# Tuning a nanobody against a CheX-like protein

The surface this nanobody covers is a largely hydrophobic patch where a helix lies beside several strands. It belongs to a chemotaxis phosphatase CheX-like domain-containing protein from Opitutae.

Target sequence: MDNADNPDSGLFAASVGFAGELNGVCYLFISDQFAYYISNRIIDTPIDKPDIDSVRDVCGELANMFAGTFKNALADMGLPSTLTIPTVIQGKRMAISTASTSLQTRYAFEVDSHSIYADLLLAEN

Starting nanobody: QVQLVESGGALVQPGGSLRLSCAASGFTISGTLMRWYRQAPGKEREWVAGMIVGTSLTSYEDSVKGRFTISRDDARNTVYLQMNSLKPEDTAVYYCNVFHPPEYWGQGTQVTVSS

This is the structural model for those sequences.
Amino acid sequence: MDNADNPDSGLFAASVGFAGELNGVCYLFISDQFAYYISNRIIDTPIDKPDIDSVRDVCGELANMFAGTFKNALADMGLPSTLTIPTVIQGKRMAISTASTSLQTRYAFEVDSHSIYADLLLAEN
Amino acid sequence: QVQLVESGGALVQPGGSLRLSCAASGFTISGTLMRWYRQAPGKEREWVAGMIVGTSLTSYEDSVKGRFTISRDDARNTVYLQMNSLKPEDTAVYYCNVFHPPEYWGQGTQVTVSS
Repeated sequence: MDNADNPDSGLFAASVGFAGELNGVCYLFISDQFAYYISNRIIDTPIDKPDIDSVRDVCGELANMFAGTFKNALADMGLPSTLTIPTVIQGKRMAISTASTSLQTRYAFEVDSHSIYADLLLAEN
Repeated sequence: QVQLVESGGALVQPGGSLRLSCAASGFTISGTLMRWYRQAPGKEREWVAGMIVGTSLTSYEDSVKGRFTISRDDARNTVYLQMNSLKPEDTAVYYCNVFHPPEYWGQGTQVTVSS
């Protein structure tokens, strides 16, 4: 994986793990363009380019929100879980590899002409 | 567009069996959380059974454990609820549900257990 400290290229990967009757991790992949776009709309400041630390925090919050909806859906069927704090990394190309998963699936979303991907990796206890 | 269509609801006698089907379109059920709910007259909708399609994980509400079985047929993109040893208190409209962000519901199918 190339280390790219250029926020004008590449993507953010935000992850939140969950553990309980079912273990897993949710990854949210956000382009640099969208990460700055949505951060500017969420952060109530009249600037075109929020600082990178603020962008990382927003990406983490987005991942928490997505993982939370999955957690709630599981809890509704008697499968409670706990979430980790988010981890956010930035790069040009990233590969995610896990040793043992029962399921890997990708959800794709479009928000204001930006594509966002959420990968859900599950392992049974 | 995501759509769920339930079928198989009927009038049966106590002790009888029914198999409900939930045909999904607009998405592939693999990797989703598929659930059955029911709503009896005058009561709130309650969860009955669920599965994470593509894993061995299934879960059931206590009153149906051992009597109801959730399953799927990936080729037909369909989830089933096999209901055995039916009791009058199982009378309800049964709804199929998918967590495929956002959440989606079917129209429901009526199951009536009566002599």

All structures and binding changes here come from computation, not experiment. Numbering runs sequentially along each chain, not by an antibody scheme. Each trial substitutes nanobody residues in the parent, the best design so far, and the residues they contact are the target's.

## Trial 1: L57S

In CDR2, L57 rests against the target's L22 and L79, and its backbone hydrogen-bonds to E124. What is the expected affinity change for L57S?

A decrease. The variant finds no reliable docking position, perhaps because small, polar serine cannot cover those leucines.

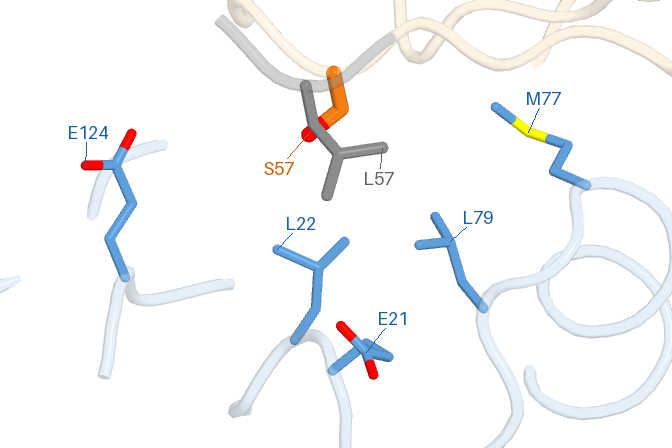
L57S near target L22, L79 and E124, with the old side chain gray, the new one orange and target residues blue. These views use one predicted model apiece and draw its polar contacts as dashes; the discussion ignores those that don't recur across predictions.

## Trial 2: L57A

Alanine is a nonpolar replacement for the same leucine. Can you order L57A without worrying about losing binding?

No, binding is predicted to drop. The pose is again uncertain, suggesting that this site needs bulk as well as hydrophobicity.

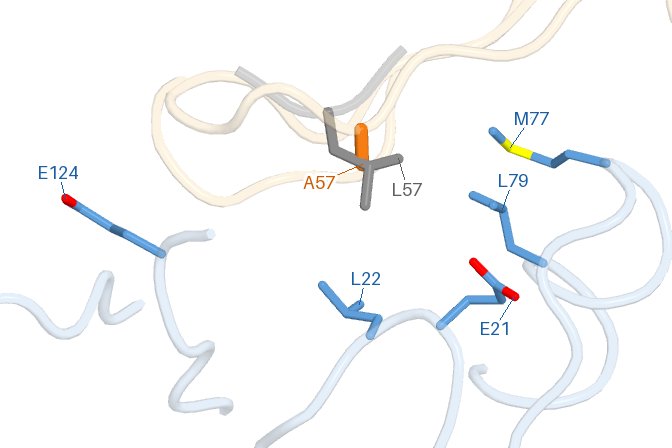
L57A near target L22, L79 and E124.

## Trial 3: T55E

T55, also in CDR2, lies against the target's L103 and E124. How would you describe the impact of T55E on binding?

Negative, most likely. No dependable complex emerges, but a new negative charge could plausibly repel E124.

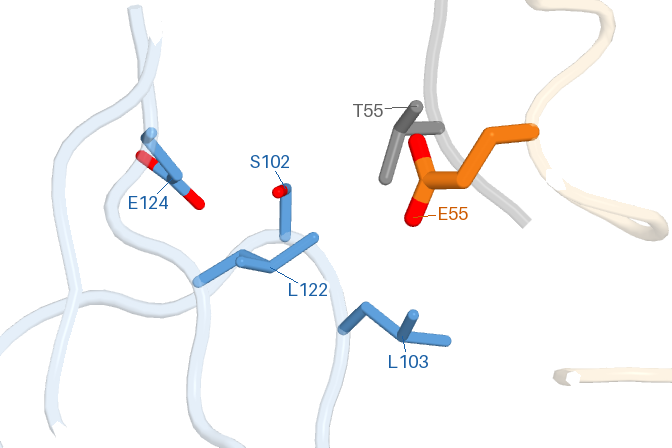
T55E near target L103, L122 and E124.

## Trial 4: G31S+T55V

G31 in CDR1 makes a backbone hydrogen bond to the target's Y107, while T55 touches L103 and E124. What should happen to affinity with G31S+T55V?

A decrease is predicted, with no trustworthy pose. Serine may constrain the loop, or valine may miss threonine's hydroxyl; the pair cannot distinguish these explanations.

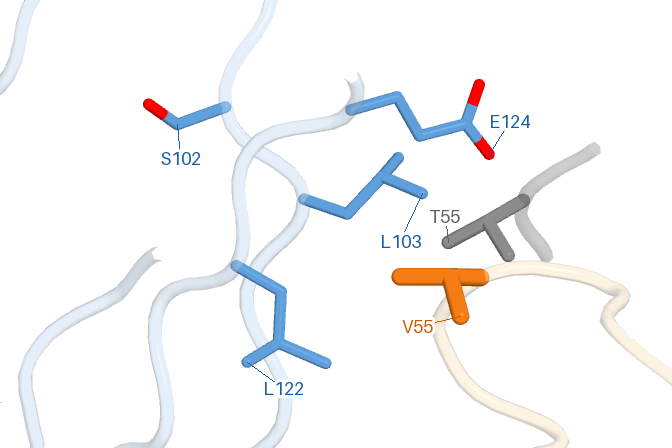
T55V near target L103, L122 and E124.

## Trial 5: H100F

H100 in CDR3 leans on the target's Y107. Is H100F safe to order?

No, predicted binding falls. The placement is too uncertain to show why, though an aromatic ring alone seems insufficient here.

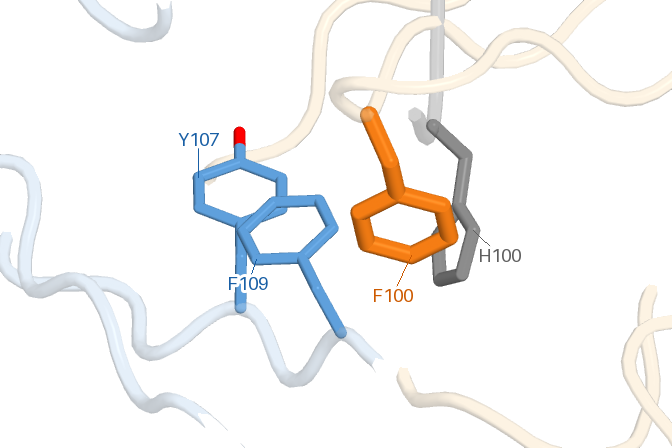
H100F near target Y107 and F109.

## Trial 6: L57I+S59R

L57 covers the target's L22 and L79, and nearby S59 touches L79 and hydrogen-bonds to the M77 backbone. How would you rate the effect of L57I+S59R?

Positive, according to the prediction, and this becomes the parent. I57 contacts L22 and E124, while R59 lies along M77 and L79 and forms a salt bridge with E21. The nanobody's R35 also gains a salt bridge to D76, though I52 leaves L22. Retaining hydrophobic bulk while pairing charges probably helps, but neither substitution is tested alone.

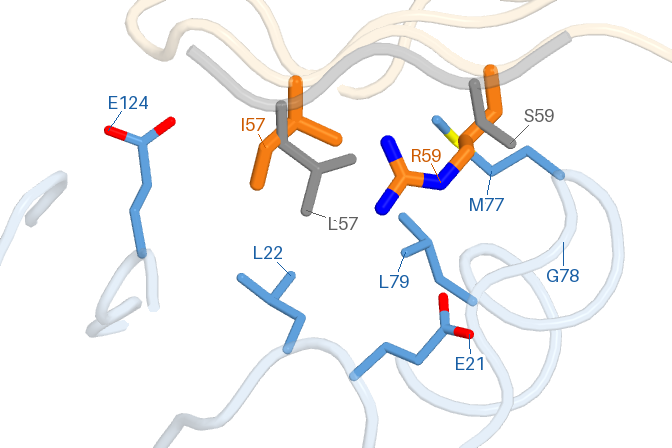
L57I+S59R near target E21, L22, M77, L79 and E124.

## Trial 7: L33Y+F99D

L33 in CDR1 meets the target helix at A73, L74 and M77, and F99 in CDR3 meets it at T69, F70 and A73. What affinity change would you expect from L33Y+F99D?

A large predicted decrease, without a credible pose. Tyrosine may crowd the helix, and aspartate would put a charge against a mostly nonpolar surface. Either could be responsible.

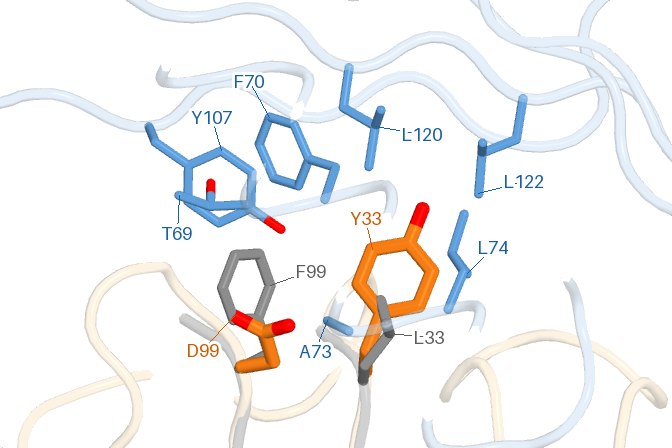
L33Y+F99D laid onto the parent's pose, near target T69, F70, A73 and L74.

## Trial 8: I52L+P101G

I52 in CDR2 touches the target's L122, and P101 in CDR3 nestles among F70, Y107 and F109. Can you order I52L+P101G and count on keeping binding?

No, binding likely drops. L52 shifts to L22 and L103, while G101 only grazes F66, Y107 and F109. Losing proline's ring may cost both contact and rigidity, although I52L could contribute.

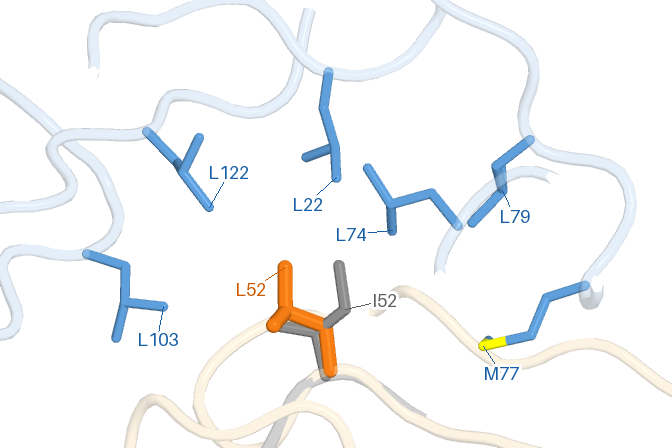
I52L near target L22, L103 and L122.

## Trial 9: G31W+P101I

G31 bonds through its backbone to the target's Y107, and P101 sits in the aromatic cluster. How would you describe the impact of G31W+P101I?

Negative, in the model. W31 reaches L103 and T105, bonding to the latter through its backbone, and I101 moves to F66 and T69. Meanwhile, the nanobody's T55 loses contact with E124, and S56 loses its backbone bond there. The added bulk may displace CDR2.

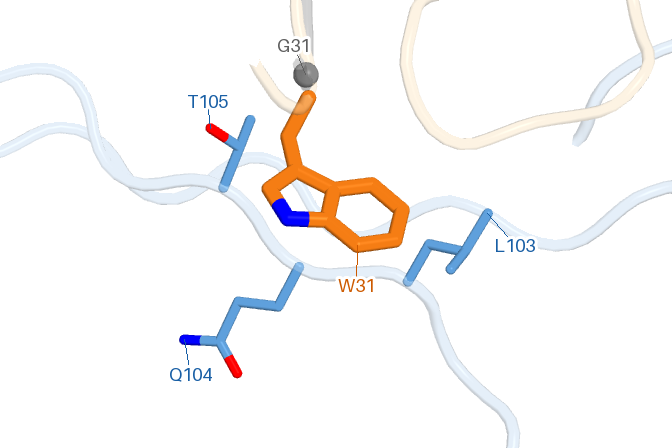
G31W near target L103, Q104 and T105.

## Trial 10: T58I

T58 in CDR2 has no lasting contact with the target. What is the expected affinity change for T58I?

A decrease. I58 makes no lasting contact either, and the nanobody's L33 loses touch with L74. Any effect seems indirect, and the contacts do not explain it.

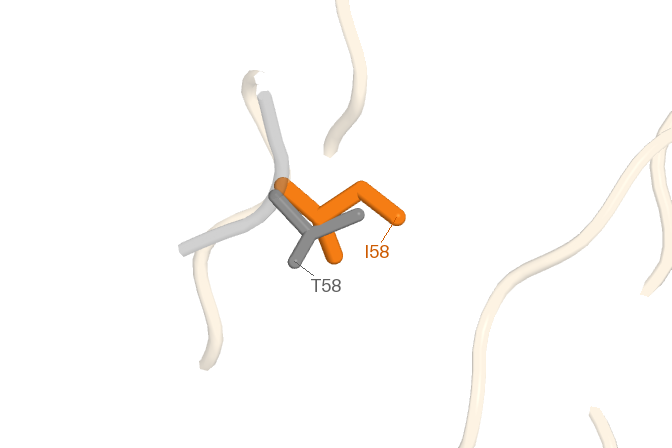
T58I, with no target residue close enough to draw.

## Trial 11: T32S+H100Y

T32 in CDR1 only brushes the target's Y107, while H100 rests against it. Can you order T32S+H100Y without risking binding?

Yes, binding is predicted to improve, and this is the new parent. Y100 keeps the Y107 contact, S32 brushes T105, and G31 switches its backbone bond from Y107 to T105. I52 regains L22 and F99 gains F66, although R35 loses its bond to the A73 backbone. Since phenylalanine fared worse at 100, tyrosine's hydroxyl may matter, but T32S could equally drive the gain.

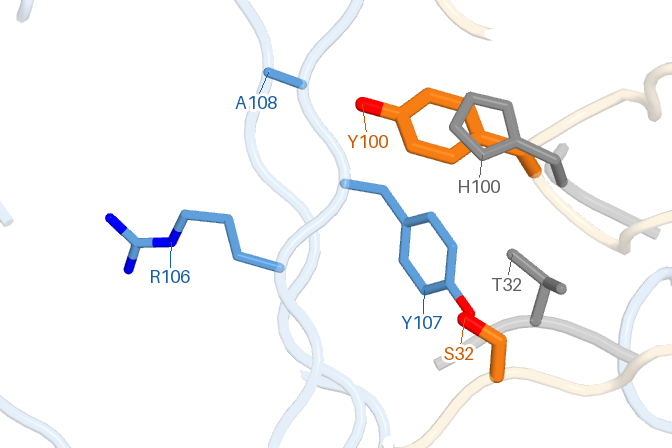
T32S+H100Y near target R106, Y107 and A108.

## Trial 12: G31D

G31 now hydrogen-bonds through its backbone to the target's T105. How would you judge the effect of G31D?

Strongly negative, by prediction. The nanobody has no convincing placement, perhaps because this close approach to the strand tolerates a side chain poorly.

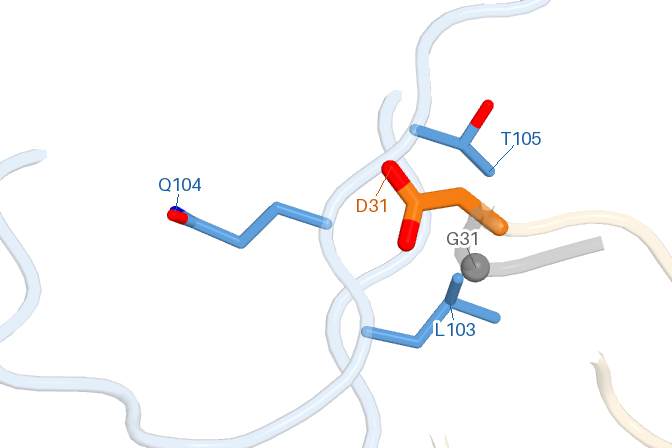
G31D near target L103, Q104 and T105.

## Trial 13: R35I

In this parent, R35 of CDR1 lies against the target's M77. What do you expect R35I to do to affinity?

A decrease is predicted. I35 still touches M77, but P101 loses Y107. Arginine's reach and charge may suit the nearby D76, though this parent shows no steady salt bridge there.

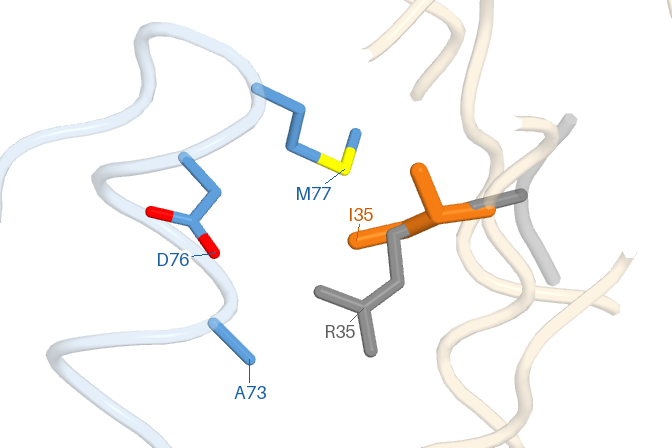
R35I near target A73, D76 and M77.

## Trial 14: E103D

The nanobody's E103, in CDR3, makes no persistent target contact. Can you order E103D without worrying about binding?

Yes, the model expects an improvement, and D103 is carried forward. It too stays off the target, but F99 gains A73, Y100 gains F109, and P101 trades Y107 for T69. The shorter side chain may let CDR3 settle differently.

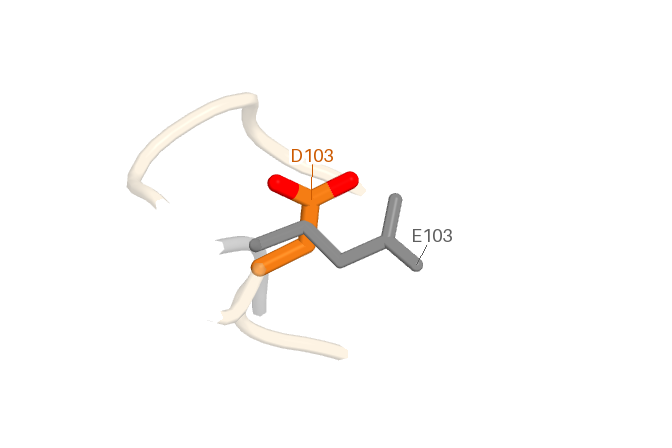
E103D, with no target residue close enough to draw.

## Trial 15: G31R

G31 still bonds to the target's T105 through its backbone. How would you describe the impact of G31R?

Very negative, most likely. R31 keeps that bond and touches L103, but L33 loses A73, I52 loses L22, and T55 exchanges E124 for L103. Accommodating a side chain here seems to disturb contacts elsewhere.

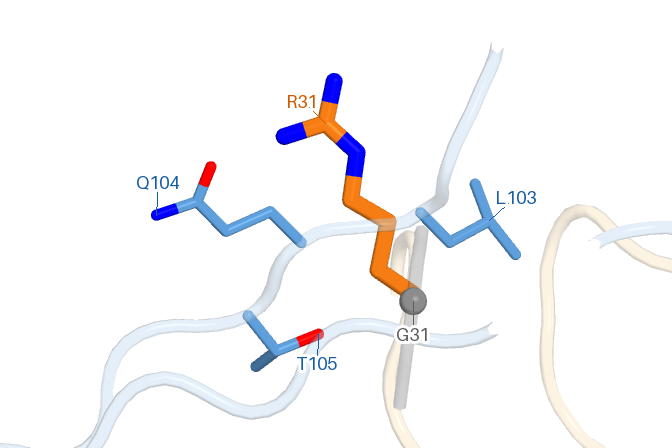
G31R near target L103, Q104 and T105.

## Trial 16: S30L+Y100N

S30 in CDR1 skims the target's L103 and T105. Y100 contacts Y107 and F109 and hydrogen-bonds to the A108 backbone. What is the expected affinity change for S30L+Y100N?

None to speak of, so the parent stays. L30 settles against L103, while N100 retains only Y107. A gain may offset a loss, or both substitutions may matter little.

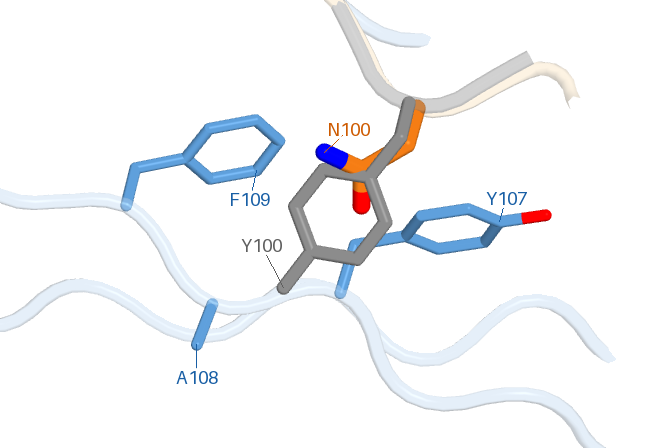
Y100N near target Y107, A108 and F109.

## Trial 17: L33I+S56Q

L33 touches the target's F70, A73 and M77, and S56 in CDR2 hydrogen-bonds to E124 through both backbone and side chain. Is L33I+S56Q a safe order?

No, predicted binding falls sharply. I33 keeps only F70, and Q56 loses its hold on the target. T55 and I57 also leave E124, and I52 leaves L22. Isoleucine's branching may fit the helix poorly, or glutamine may be too long for serine's bonds.

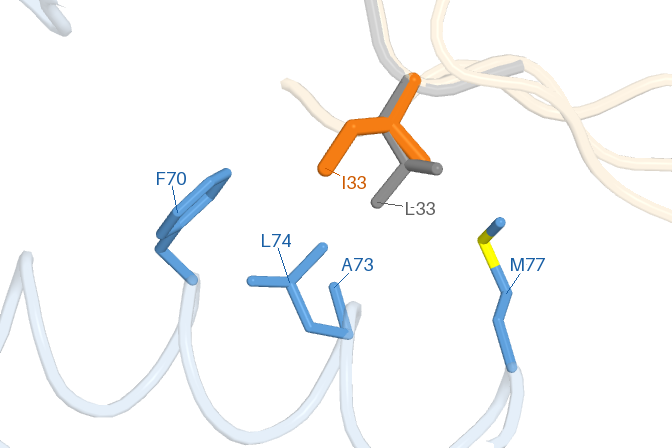
L33I near target F70, A73, L74 and M77.

## Trial 18: F99L+Y100F

F99 spans the target's F66, T69, F70, A73 and Y107, while Y100 touches Y107 and F109 and bonds to the A108 backbone. How would you rate the impact of F99L+Y100F?

Severely negative in the prediction, with no settled pose. Losing the broad ring at 99, the hydroxyl at 100, or both could explain it.

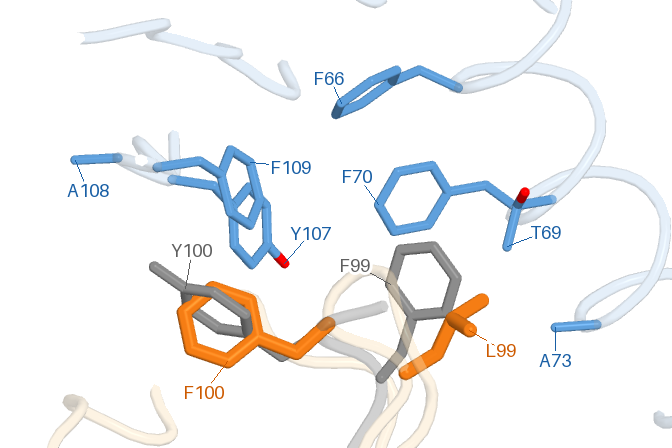
F99L+Y100F near target F66, F70, Y107, A108 and F109.

## What this target wants

The best design comes from trial 14 and carries T32S+L57I+S59R+H100Y+E103D. Its predicted binding is far better than the starting nanobody's, though confidence in the modelled interface is only moderate.

Final nanobody: QVQLVESGGALVQPGGSLRLSCAASGFTISGSLMRWYRQAPGKEREWVAGMIVGTSITRYEDSVKGRFTISRDDARNTVYLQMNSLKPEDTAVYYCNVFYPPDYWGQGTQVTVSS

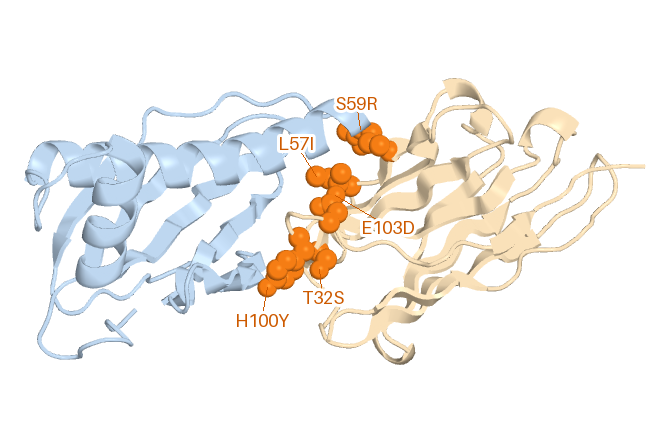
The final complex, with the target pale blue, the nanobody pale orange and side chains that differ from the start as orange spheres.

The predictions favor hydrophobic cover for the target's helix and neighboring aromatics, supplied by the nanobody's L33, W47, F99 and P101, with R35 beside M77. Tyrosine at 100 suits Y107 and F109 and can reach the A108 backbone, although asparagine is tolerated alongside S30L. Behind that loop, aspartate is preferred to glutamate at 103.

In CDR2, they favor I52 and a bulky aliphatic residue at 57 against the target's L22, T55 and S56 beside E124, and arginine at 59 facing E21. Several of these preferences rest on paired substitutions.

The predictions argue against any tested replacement of G31, small residues at 57, glutamate at 55, phenylalanine at 100, and isoleucine at 35 or 58.